# Reshaping a nanobody against an Hpt domain

The target was an Hpt domain-containing protein from Betaproteobacteria, possibly just one domain of it. The binding site spanned a helical stretch near the N-terminus and a second helix where it ends in a loop.

Target sequence: MTDLADFEAKLKLLNAAYIADLPDRLQQIEQEWGQWPLDAWDDERFQTLHRMVHSLTGSGKTFGFALLSEVARTLEEYLKSLAQAKSVPGEEQRKRIKILLENLHQAIRQG

Starting nanobody: QVQLQESGGGLVQAGGSLRLSCAASGTILDSDVMGWYRQAPGKERELVAGILGETIADYADSVKGRFTISRDNAKNTVYLQMNSLKPEDTAVYYCAVTPKRGGVWRISEAYWGQGTQVTVSS

Structure prediction before any mutation:
């Protein structure tokens, strides 16, 4: 057994699995965002959504998807600013988040 | 243009411990794999441990449970904690950084340190 070939093969498989999982991760993020209440701050939904986006920021760096990681970080920081203010997202904030989610979709397509 | 400097090697009695460090000069990405390799006299160079990011690690079977690889990306440094050392661990230990190129990691494209001697006496 060659340890060198085994590690390179493991990394190749992990990279392929990461890429294949990205559409599902984005769908989960959009589904979680779609469940946010319109009339009150929900800290548990913030924490869930933040965790999902934070995971993209980190895994993008780890697997070398710099654009994805950068766009995810932008969304992550915007969500944190809302959480610090306990600011229920209004119409403008929801439009901003929709744009950031579209940027995530494009980052995955463009690599 | 990446330069690697190993340290922490030396002479130790069987059953003892050593901690190797490898500091990189230049830019190291989280997606660059860092690893430790060793070459004993008369043998081919072999992987000891590798790590992607700070969390995805793998080990040669001969060192599992005794050695731990870790990485501090802020310091561009990879470590190898070697416990329960055996005479069979005697080798020159090399640090390597393998960039991701064309979607893959290939050891043939790695940058190598000059190595540090580890000698385990019985």
């Amino acid at each position: 057994m060659t340890d060198l070939a085994d590690f390179e093969a493991k990394l190749k498989l992990l990279n392929a699995a990461y890429i294949a999982d990205l559409p599902d991760r984005l769908q989960q993020i959009e589904q979680e965002w779609g469940q946010w209440p319109l009339d009150a701050w929900d800290d548990e939904r913030f924490q869930t959504l933040h965790r999902m986006v934070h995971s993209l920021t980190g895994s993008g760096k780890t697997f070398g998807f710099a654009l994805l990681s950068e766009v995810a970080r932008t969304l992550e920081e915007y969500l944190k600013s809302l959480a610090q203010a306990k600011s229920v997202p209004g119409e403008e904030q929801r439009k901003r988040i929709k744009i950031l989610l579209e940027n995530l979709h494009q980052a995955i397509r463009q690599g | 243009q990446v330069q690697l400097q190993e340290s922490g090697g030396g002479l130790v009695q069987a059953g003892g411990s050593l901690r190797l460090s490898c500091a990189a000069s230049g830019t190291i990405l989280d997606s660059d794999v860092m690893g430790w390799y060793r070459q004993a006299p008369g043998k081919e160079r072999e992987l000891v441990a590798g790590i992607l990011g700070e969390t995805i690690a793998d080990y040669a079977d001969s060192v599992k449970g005794r050695f731990t690889i870790s990485r501090d990306n802020a310091k561009n440094t990879v470590y190898l904690q070697m416990n329960s050392l055996k005479p069979e661990d005697t080798a020159v230990y090399y640090c390597a950084v393998t960039p991701k190129r064309g979607g893959v990691w290939r050891i043939s494209e790695a940058y190598w340190g000059q190595g540090t001697q580890v000698t385990v006496s019985s």

All structures and binding effects here were computed, and none was measured. Numbering runs sequentially along each chain, without an antibody scheme. Each variant was compared with the parent, the best design up to that point. Substituted residues are always the nanobody's.

## G53F/I56E

We began in CDR2, where Gly53 grazed the target's Thr62 and Ile56 rested on its Phe63. Per the model, binding after G53F/I56E moved sharply downward. No reliable pose emerged. A charge beside an aromatic ring could be costly, as could bulk in place of glycine, but the two were not separated.

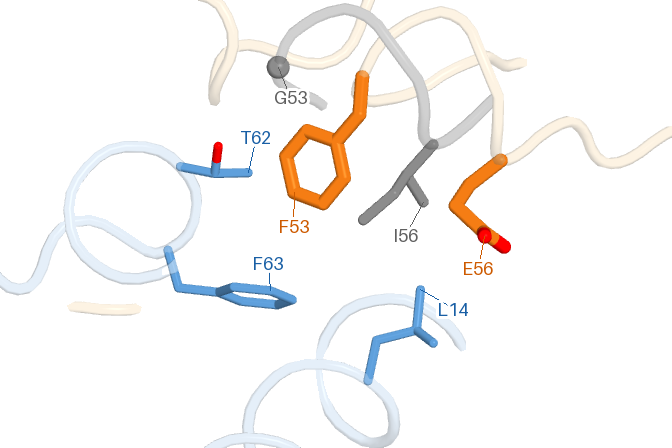
G53F/I56E near Leu14, Thr62 and Phe63, with old side chains gray, new ones orange and target residues blue. Only one of the repeated predictions is pictured each time, with dashes for its possible hydrogen bonds; the text counts only contacts that most of the models share.

## G50D/R106P

Gly50 in CDR2 brushed the target's Phe7, and Arg106 in CDR3 brushed its Glu8. With G50D/R106P, binding would probably be severely compromised. The complex could not be modelled with confidence. Aspartate may have been unwelcome beside Phe7, or proline may have distorted CDR3.

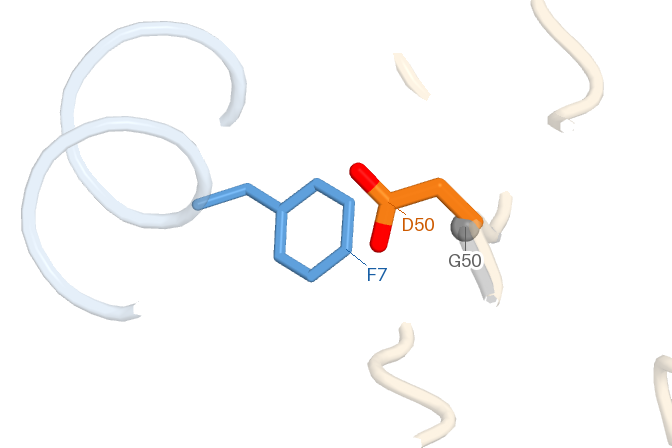
G50D beside Phe7, with the variant laid onto the parent's pose.

## D30Y/K100R

Asp30 in CDR1 lay against the target's Lys61, while Lys100 in CDR3 hydrogen-bonded to its Asn15 and Phe63 backbone. For this binder, D30Y/K100R was predicted to hinder binding greatly. Yet those contacts survived, Arg100 also packed on Phe63, and the nanobody's Val104 reached the target's Lys12. The contacts did not explain the loss.

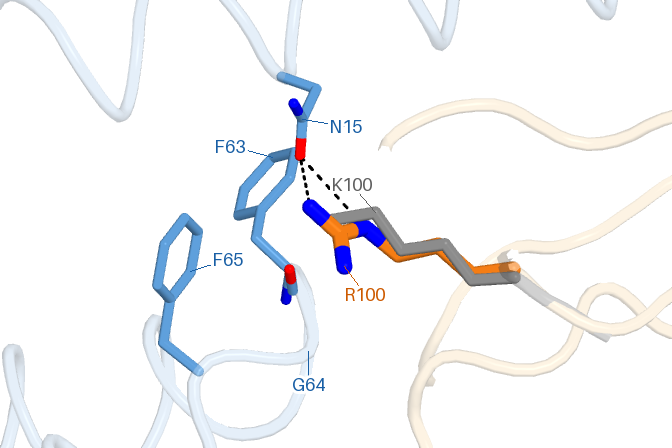
K100R with Asn15, Phe63, Gly64 and Phe65.

## S31G/L52P

Ser31 in CDR1 skimmed the target from Lys61 to Gly64, and Leu52 in CDR2 packed against its Leu11, Thr62 and Phe63. Where S31G/L52P was made, predicted affinity plunged. There was no dependable pose to inspect. Glycine loosens a backbone and proline restricts it, so either loop may have changed shape.

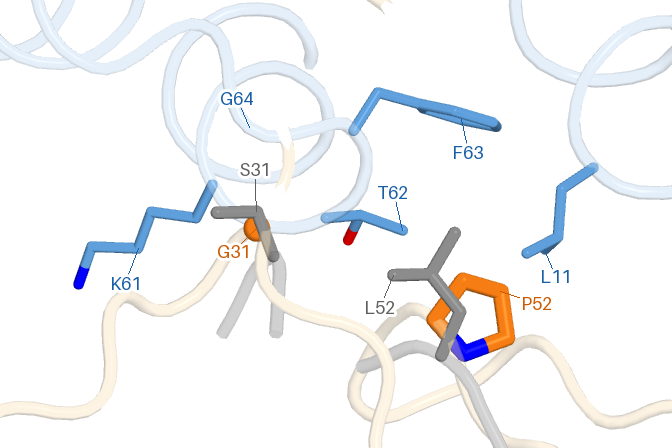
S31G/L52P with Leu11 and Lys61 through Gly64.

## L52F

Here only Leu52 changed, at its seat on the target's Leu11, Thr62 and Phe63. Modelled binding after L52F moved steeply downward. The ring kept all those partners, and the nanobody's Val33 gained the target's Leu11, but Ile56 came off Phe63. Perhaps this CDR2 could not house the ring without displacing a neighbor.

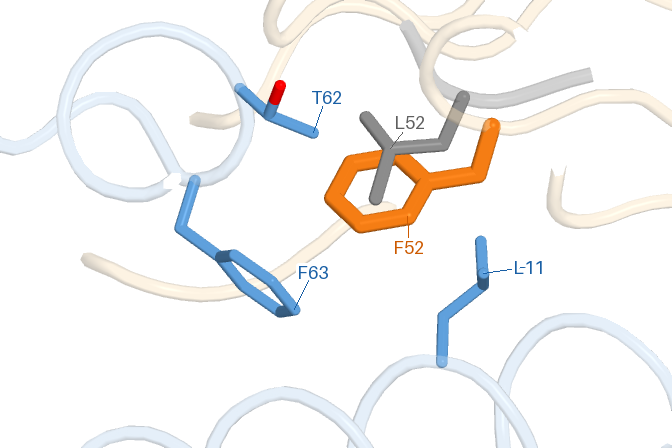
L52F with Leu11, Thr62 and Phe63.

## S31P/I56A

Ser31 lightly touched the target's Lys61 to Gly64, and Ile56 leaned on Phe63. With S31P/I56A, binding would probably be badly compromised. Pro31 packed on Phe63 and Gly64, and the nanobody's Val33 and Asp58 picked up Leu11 and Lys10, respectively. Ala56, however, had no lasting contact. Lost hydrophobic cover or a stiffened CDR1 could have been responsible.

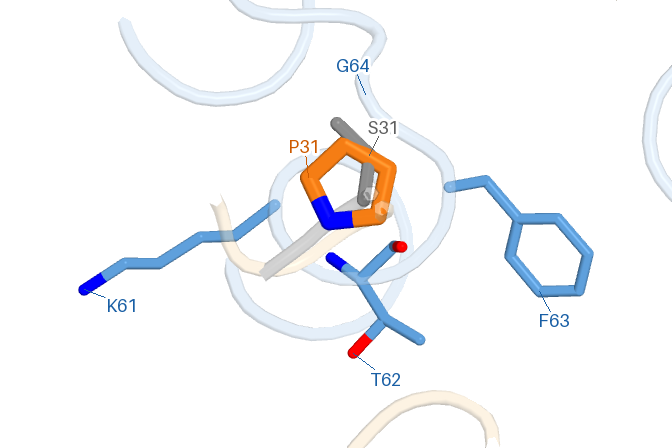
S31P with Lys61 through Gly64.

## L29F

Leu29 in CDR1 had no persistent contact with the target. For this binder, L29F was predicted to be essentially binding-neutral. Phe29 stayed out of the interface too, which probably explains the indifference. Leucine was retained.

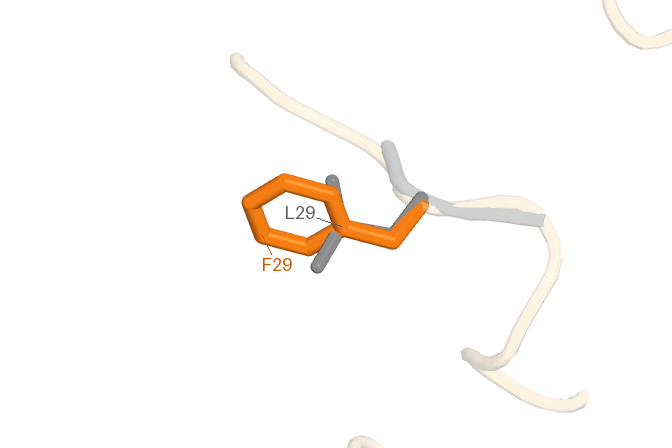
L29F, with no target residue close enough to draw.

## S31L

This variant changed only Ser31, at the edge of the target's Lys61 to Gly64. Where S31L was made, computed affinity fell drastically. The model found no convincing pose. A small polar residue may have suited this spot better than a branched hydrocarbon.

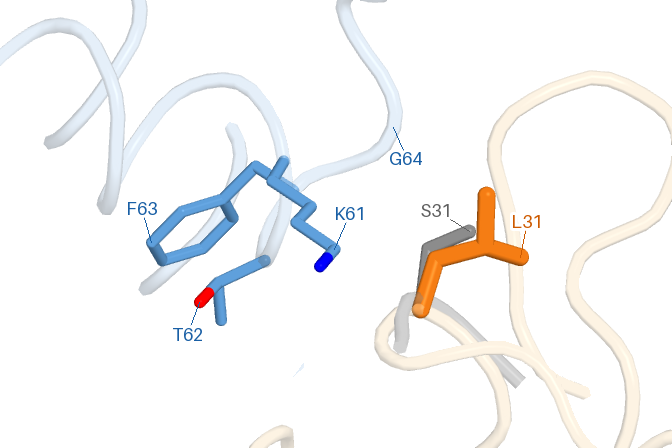
S31L with Lys61 through Gly64.

## K100F

Lys100 donated hydrogen bonds to the target's Asn15 and the backbone of Phe63. Per the model, binding after K100F moved far downward. Phe100 merely packed on Gly64. Its side chain cannot donate hydrogen bonds, and losing them was the likely cost, although the Arg100 variant had kept them and still fared poorly.

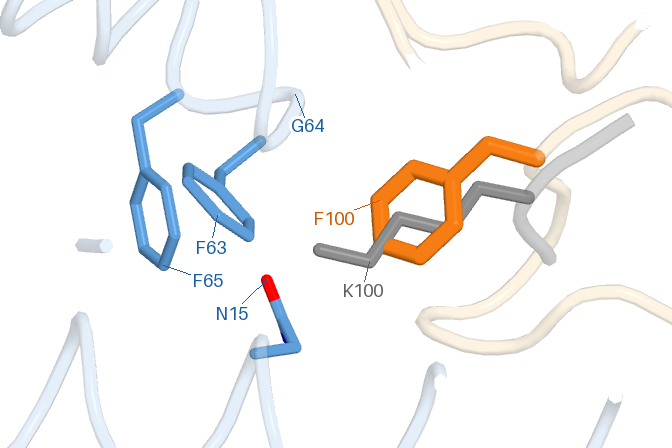
K100F with Asn15, Phe63, Gly64 and Phe65.

## L52Q/K100H

Leu52 covered the target's Leu11, Thr62 and Phe63, while Lys100 linked Asn15 to the Phe63 backbone. With L52Q/K100H, binding would probably be heavily compromised. No trustworthy complex resulted. Glutamine brought polarity to a greasy patch and histidine lacked lysine's reach, so either could have done the damage.

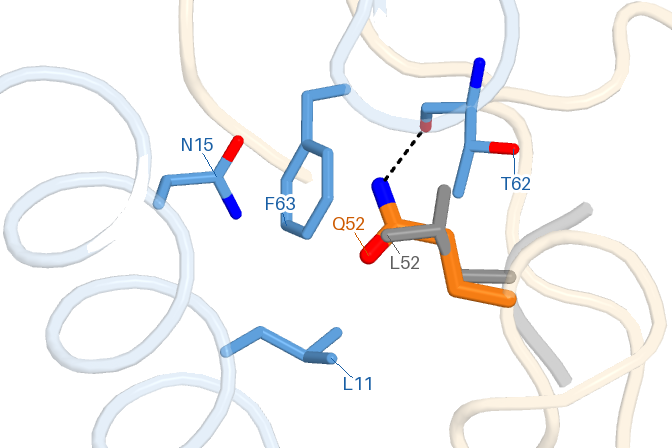
L52Q with Leu11, Asn15, Thr62 and Phe63.

## S31R

Again we looked at Ser31 and its glancing contact with the target's Lys61 to Gly64. For this binder, S31R was predicted to hinder binding, though less than S31L. Arg31 packed on Gly64, and the nanobody's Asp30 formed a salt bridge with Lys61. Its Val33 and Asp58 also reached Leu11 and Lys10, respectively. These gains left the decline unexplained.

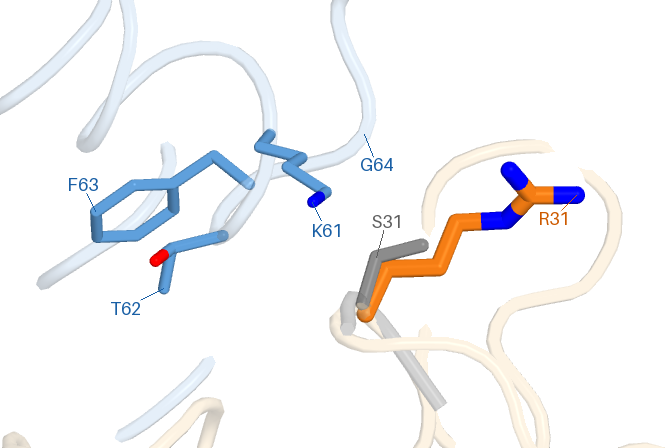
S31R with Lys61 through Gly64.

## L52F/A57P

Leu52 sat on the target's Leu11, Thr62 and Phe63, and Ala57 in CDR2 just grazed Lys10. Where L52F/A57P was made, predicted affinity was roughly preserved. Phe52 added the target's Leu14, Val33 gained Leu11, Ile56 again left Phe63, and Pro57 made no stable contact. Since L52F alone had fared so badly, proline apparently compensated, perhaps by shaping the loop. The parent stayed unchanged.

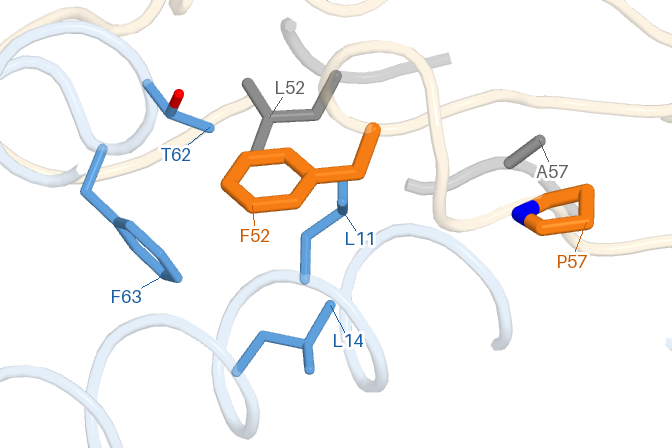
L52F/A57P with Leu11, Leu14, Thr62 and Phe63.

## R106K

Arg106 made only a faint contact with the target's Glu8. Modelled binding after R106K moved neither up nor down appreciably. Lysine kept the positive charge and the same light touch, so the target probably saw little difference. Arginine stayed.

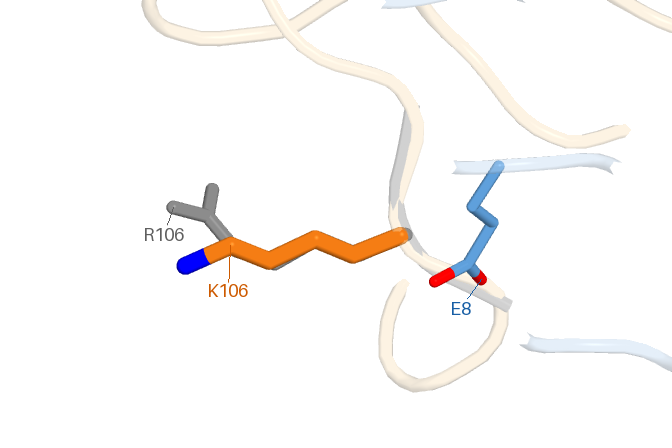
R106K beside Glu8.

## D58Y

Asp58 in CDR2 rested against the target's Phe7. With D58Y, binding would probably be improved. Tyr58 packed along the target's Asp3, Asp6, Phe7 and Lys10, and hydrogen-bonded to Asp6 and the Asp3 backbone. Nearby, the nanobody's Val33 gained Leu11, Leu47 gained Leu4, and Ala60 gained Asp3.

Tyrosine plausibly suited this mixed surface because its ring could cover Phe7 while its hydroxyl served the polar rim. It also removed a negative charge from an acidic neighborhood. This variant became the parent.

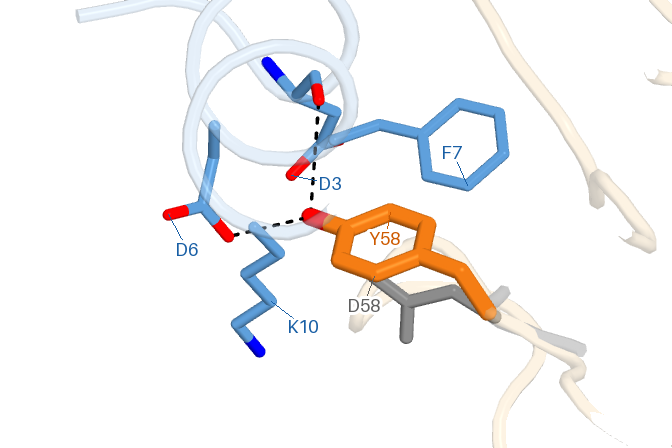
D58Y with Asp3, Asp6, Phe7 and Lys10.

## G50E

In the new parent, Gly50 still only skirted the target's Phe7. For this binder, G50E was predicted to hinder binding. Glu50 packed on Phe7, but the nanobody's Leu47 lost Leu4 and Phe7, and Leu52 lost Leu11. Its Glu46 also sat close to the like-charged Asp3 of the target. The added side chain seemed to wedge hydrophobic surfaces apart.

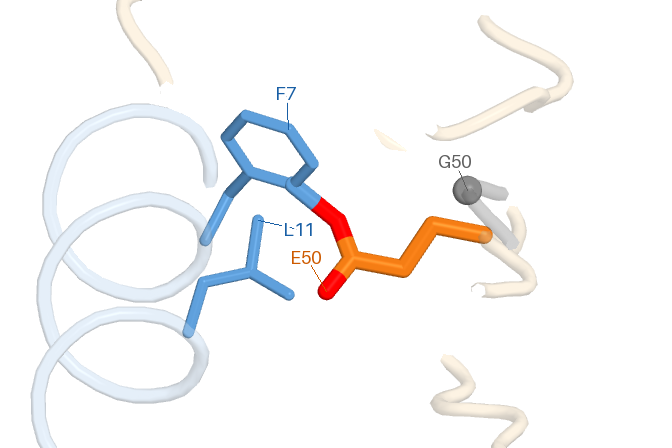
G50E with Phe7 and Leu11.

## A57P/I107L

Ala57 now had no regular target contact. Ile107 in CDR3 packed on the target's Leu4 and hydrogen-bonded through its backbone to Glu8. Where A57P/I107L was made, predicted affinity climbed. Leu107 kept that bond and spread across Leu4, Phe7, Glu8 and Leu11, while Pro57 remained clear of the target.

Leucine branches farther from the backbone than isoleucine, which may have fitted this helix face better. Proline may also have steadied CDR2. Neither was tested alone, and both were carried forward in the new parent.

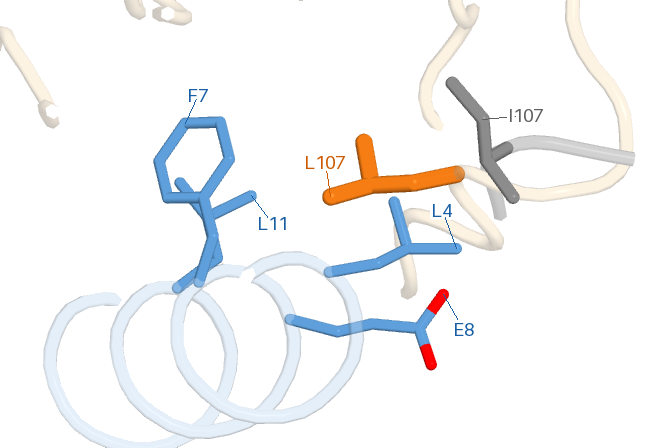
I107L with Leu4, Phe7, Glu8 and Leu11.

## I56F

Ile56 packed on the target's Phe63. Per the model, binding after I56F stayed about level. Phe56 extended the contact to Leu14 and Thr62, but the broader footprint brought no clear benefit. Either hydrophobic side chain apparently sufficed, and isoleucine was kept.

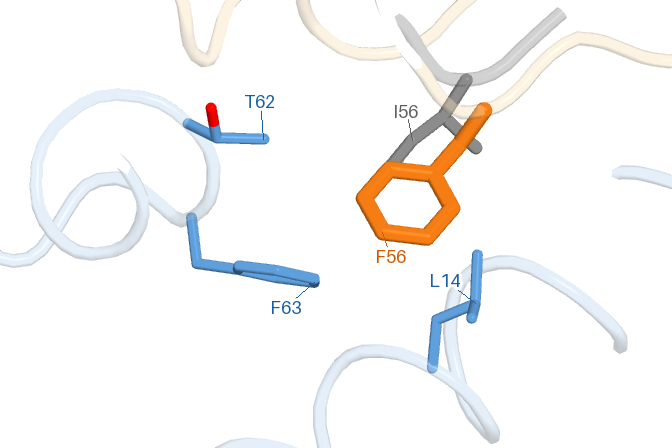
I56F with Leu14, Thr62 and Phe63.

## S31T/Y58D

Ser31 brushed the target's Lys61 to Gly64. Tyr58 lay along Asp3, Asp6, Phe7 and Lys10, hydrogen-bonding to both aspartates. With S31T/Y58D, binding would probably be deeply compromised.

Thr31 packed on Phe63. Asp58 touched Phe7 and formed a salt bridge with Lys10, as Asp30 did with the target's Lys61, but tyrosine's hydrogen bonds were gone. The nanobody's Ala60 lost Asp3, and Leu107 lost Phe7. Undoing D58Y likely contributed, though threonine's share was unknown.

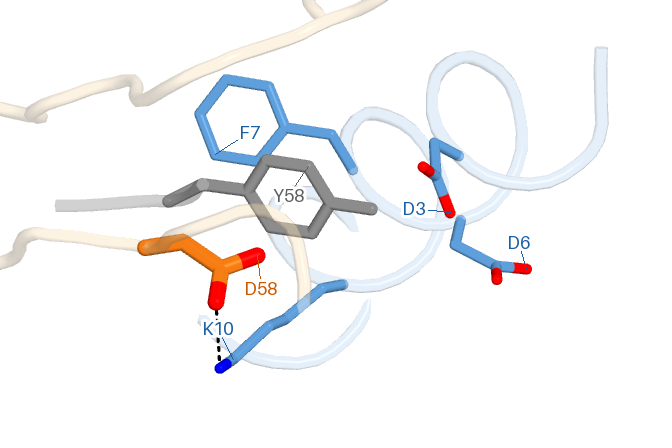
Y58D with Asp3, Asp6, Phe7 and Lys10.

## D30E/G50E

Asp30 lay against the target's Lys61, and Gly50 lightly met Phe7. For this binder, D30E/G50E was predicted to hinder binding severely. No credible pose was obtained. G50E had already been unfavorable in an earlier parent, making it a suspect, but the longer acid at position 30 may have added to the loss.

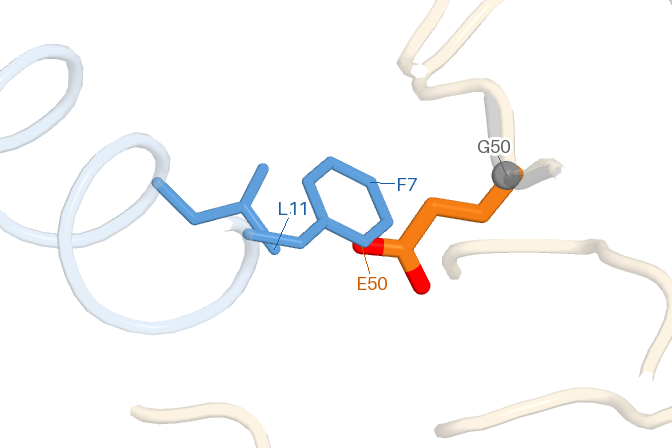
G50E with Phe7 and Leu11, the variant laid onto the parent's pose.

## What this target wanted

The best design carried A57P/D58Y/I107L. It was predicted to bind far better than the starting nanobody, with a confidently modelled interface.

Final nanobody: QVQLQESGGGLVQAGGSLRLSCAASGTILDSDVMGWYRQAPGKERELVAGILGETIPYYADSVKGRFTISRDNAKNTVYLQMNSLKPEDTAVYYCAVTPKRGGVWRLSEAYWGQGTQVTVSS

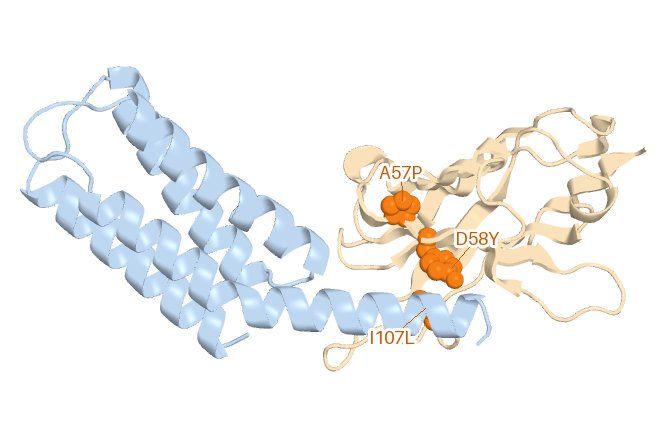
The final complex, with the target pale blue, the nanobody pale orange and side chains that differ from the start as orange spheres.

The predictions favored hydrophobic cover over the target's Leu4, Phe7, Leu11 and Phe63. The nanobody supplied it through Val33, Tyr37, Leu47, Leu52, Ile56, Trp105 and Leu107. Position 56 accepted isoleucine or phenylalanine, whereas phenylalanine at 52 was tolerated only alongside Pro57. Leu107 and Pro57 earned their place as a pair.

At the polar edges, the predictions favored tyrosine at 58, combining a ring with hydrogen bonds to the target's Asp3 and Asp6, and lysine at 100, reaching its Asn15 and Phe63 backbone. The nanobody's Asp30 stayed against the target's Lys61, though it was never changed alone.

They argued against putting an acid in place of Gly50, beside the target's Phe7, and against replacing Ser31, since every variant that did so lost ground. Polar substitutions at 52 and 56 also looked risky, though each came with a second change. Extra contacts and salt bridges were no guarantee of better predicted binding. What the model preferred was fuller packing along the N-terminal helix, with the existing hydrogen bonds intact.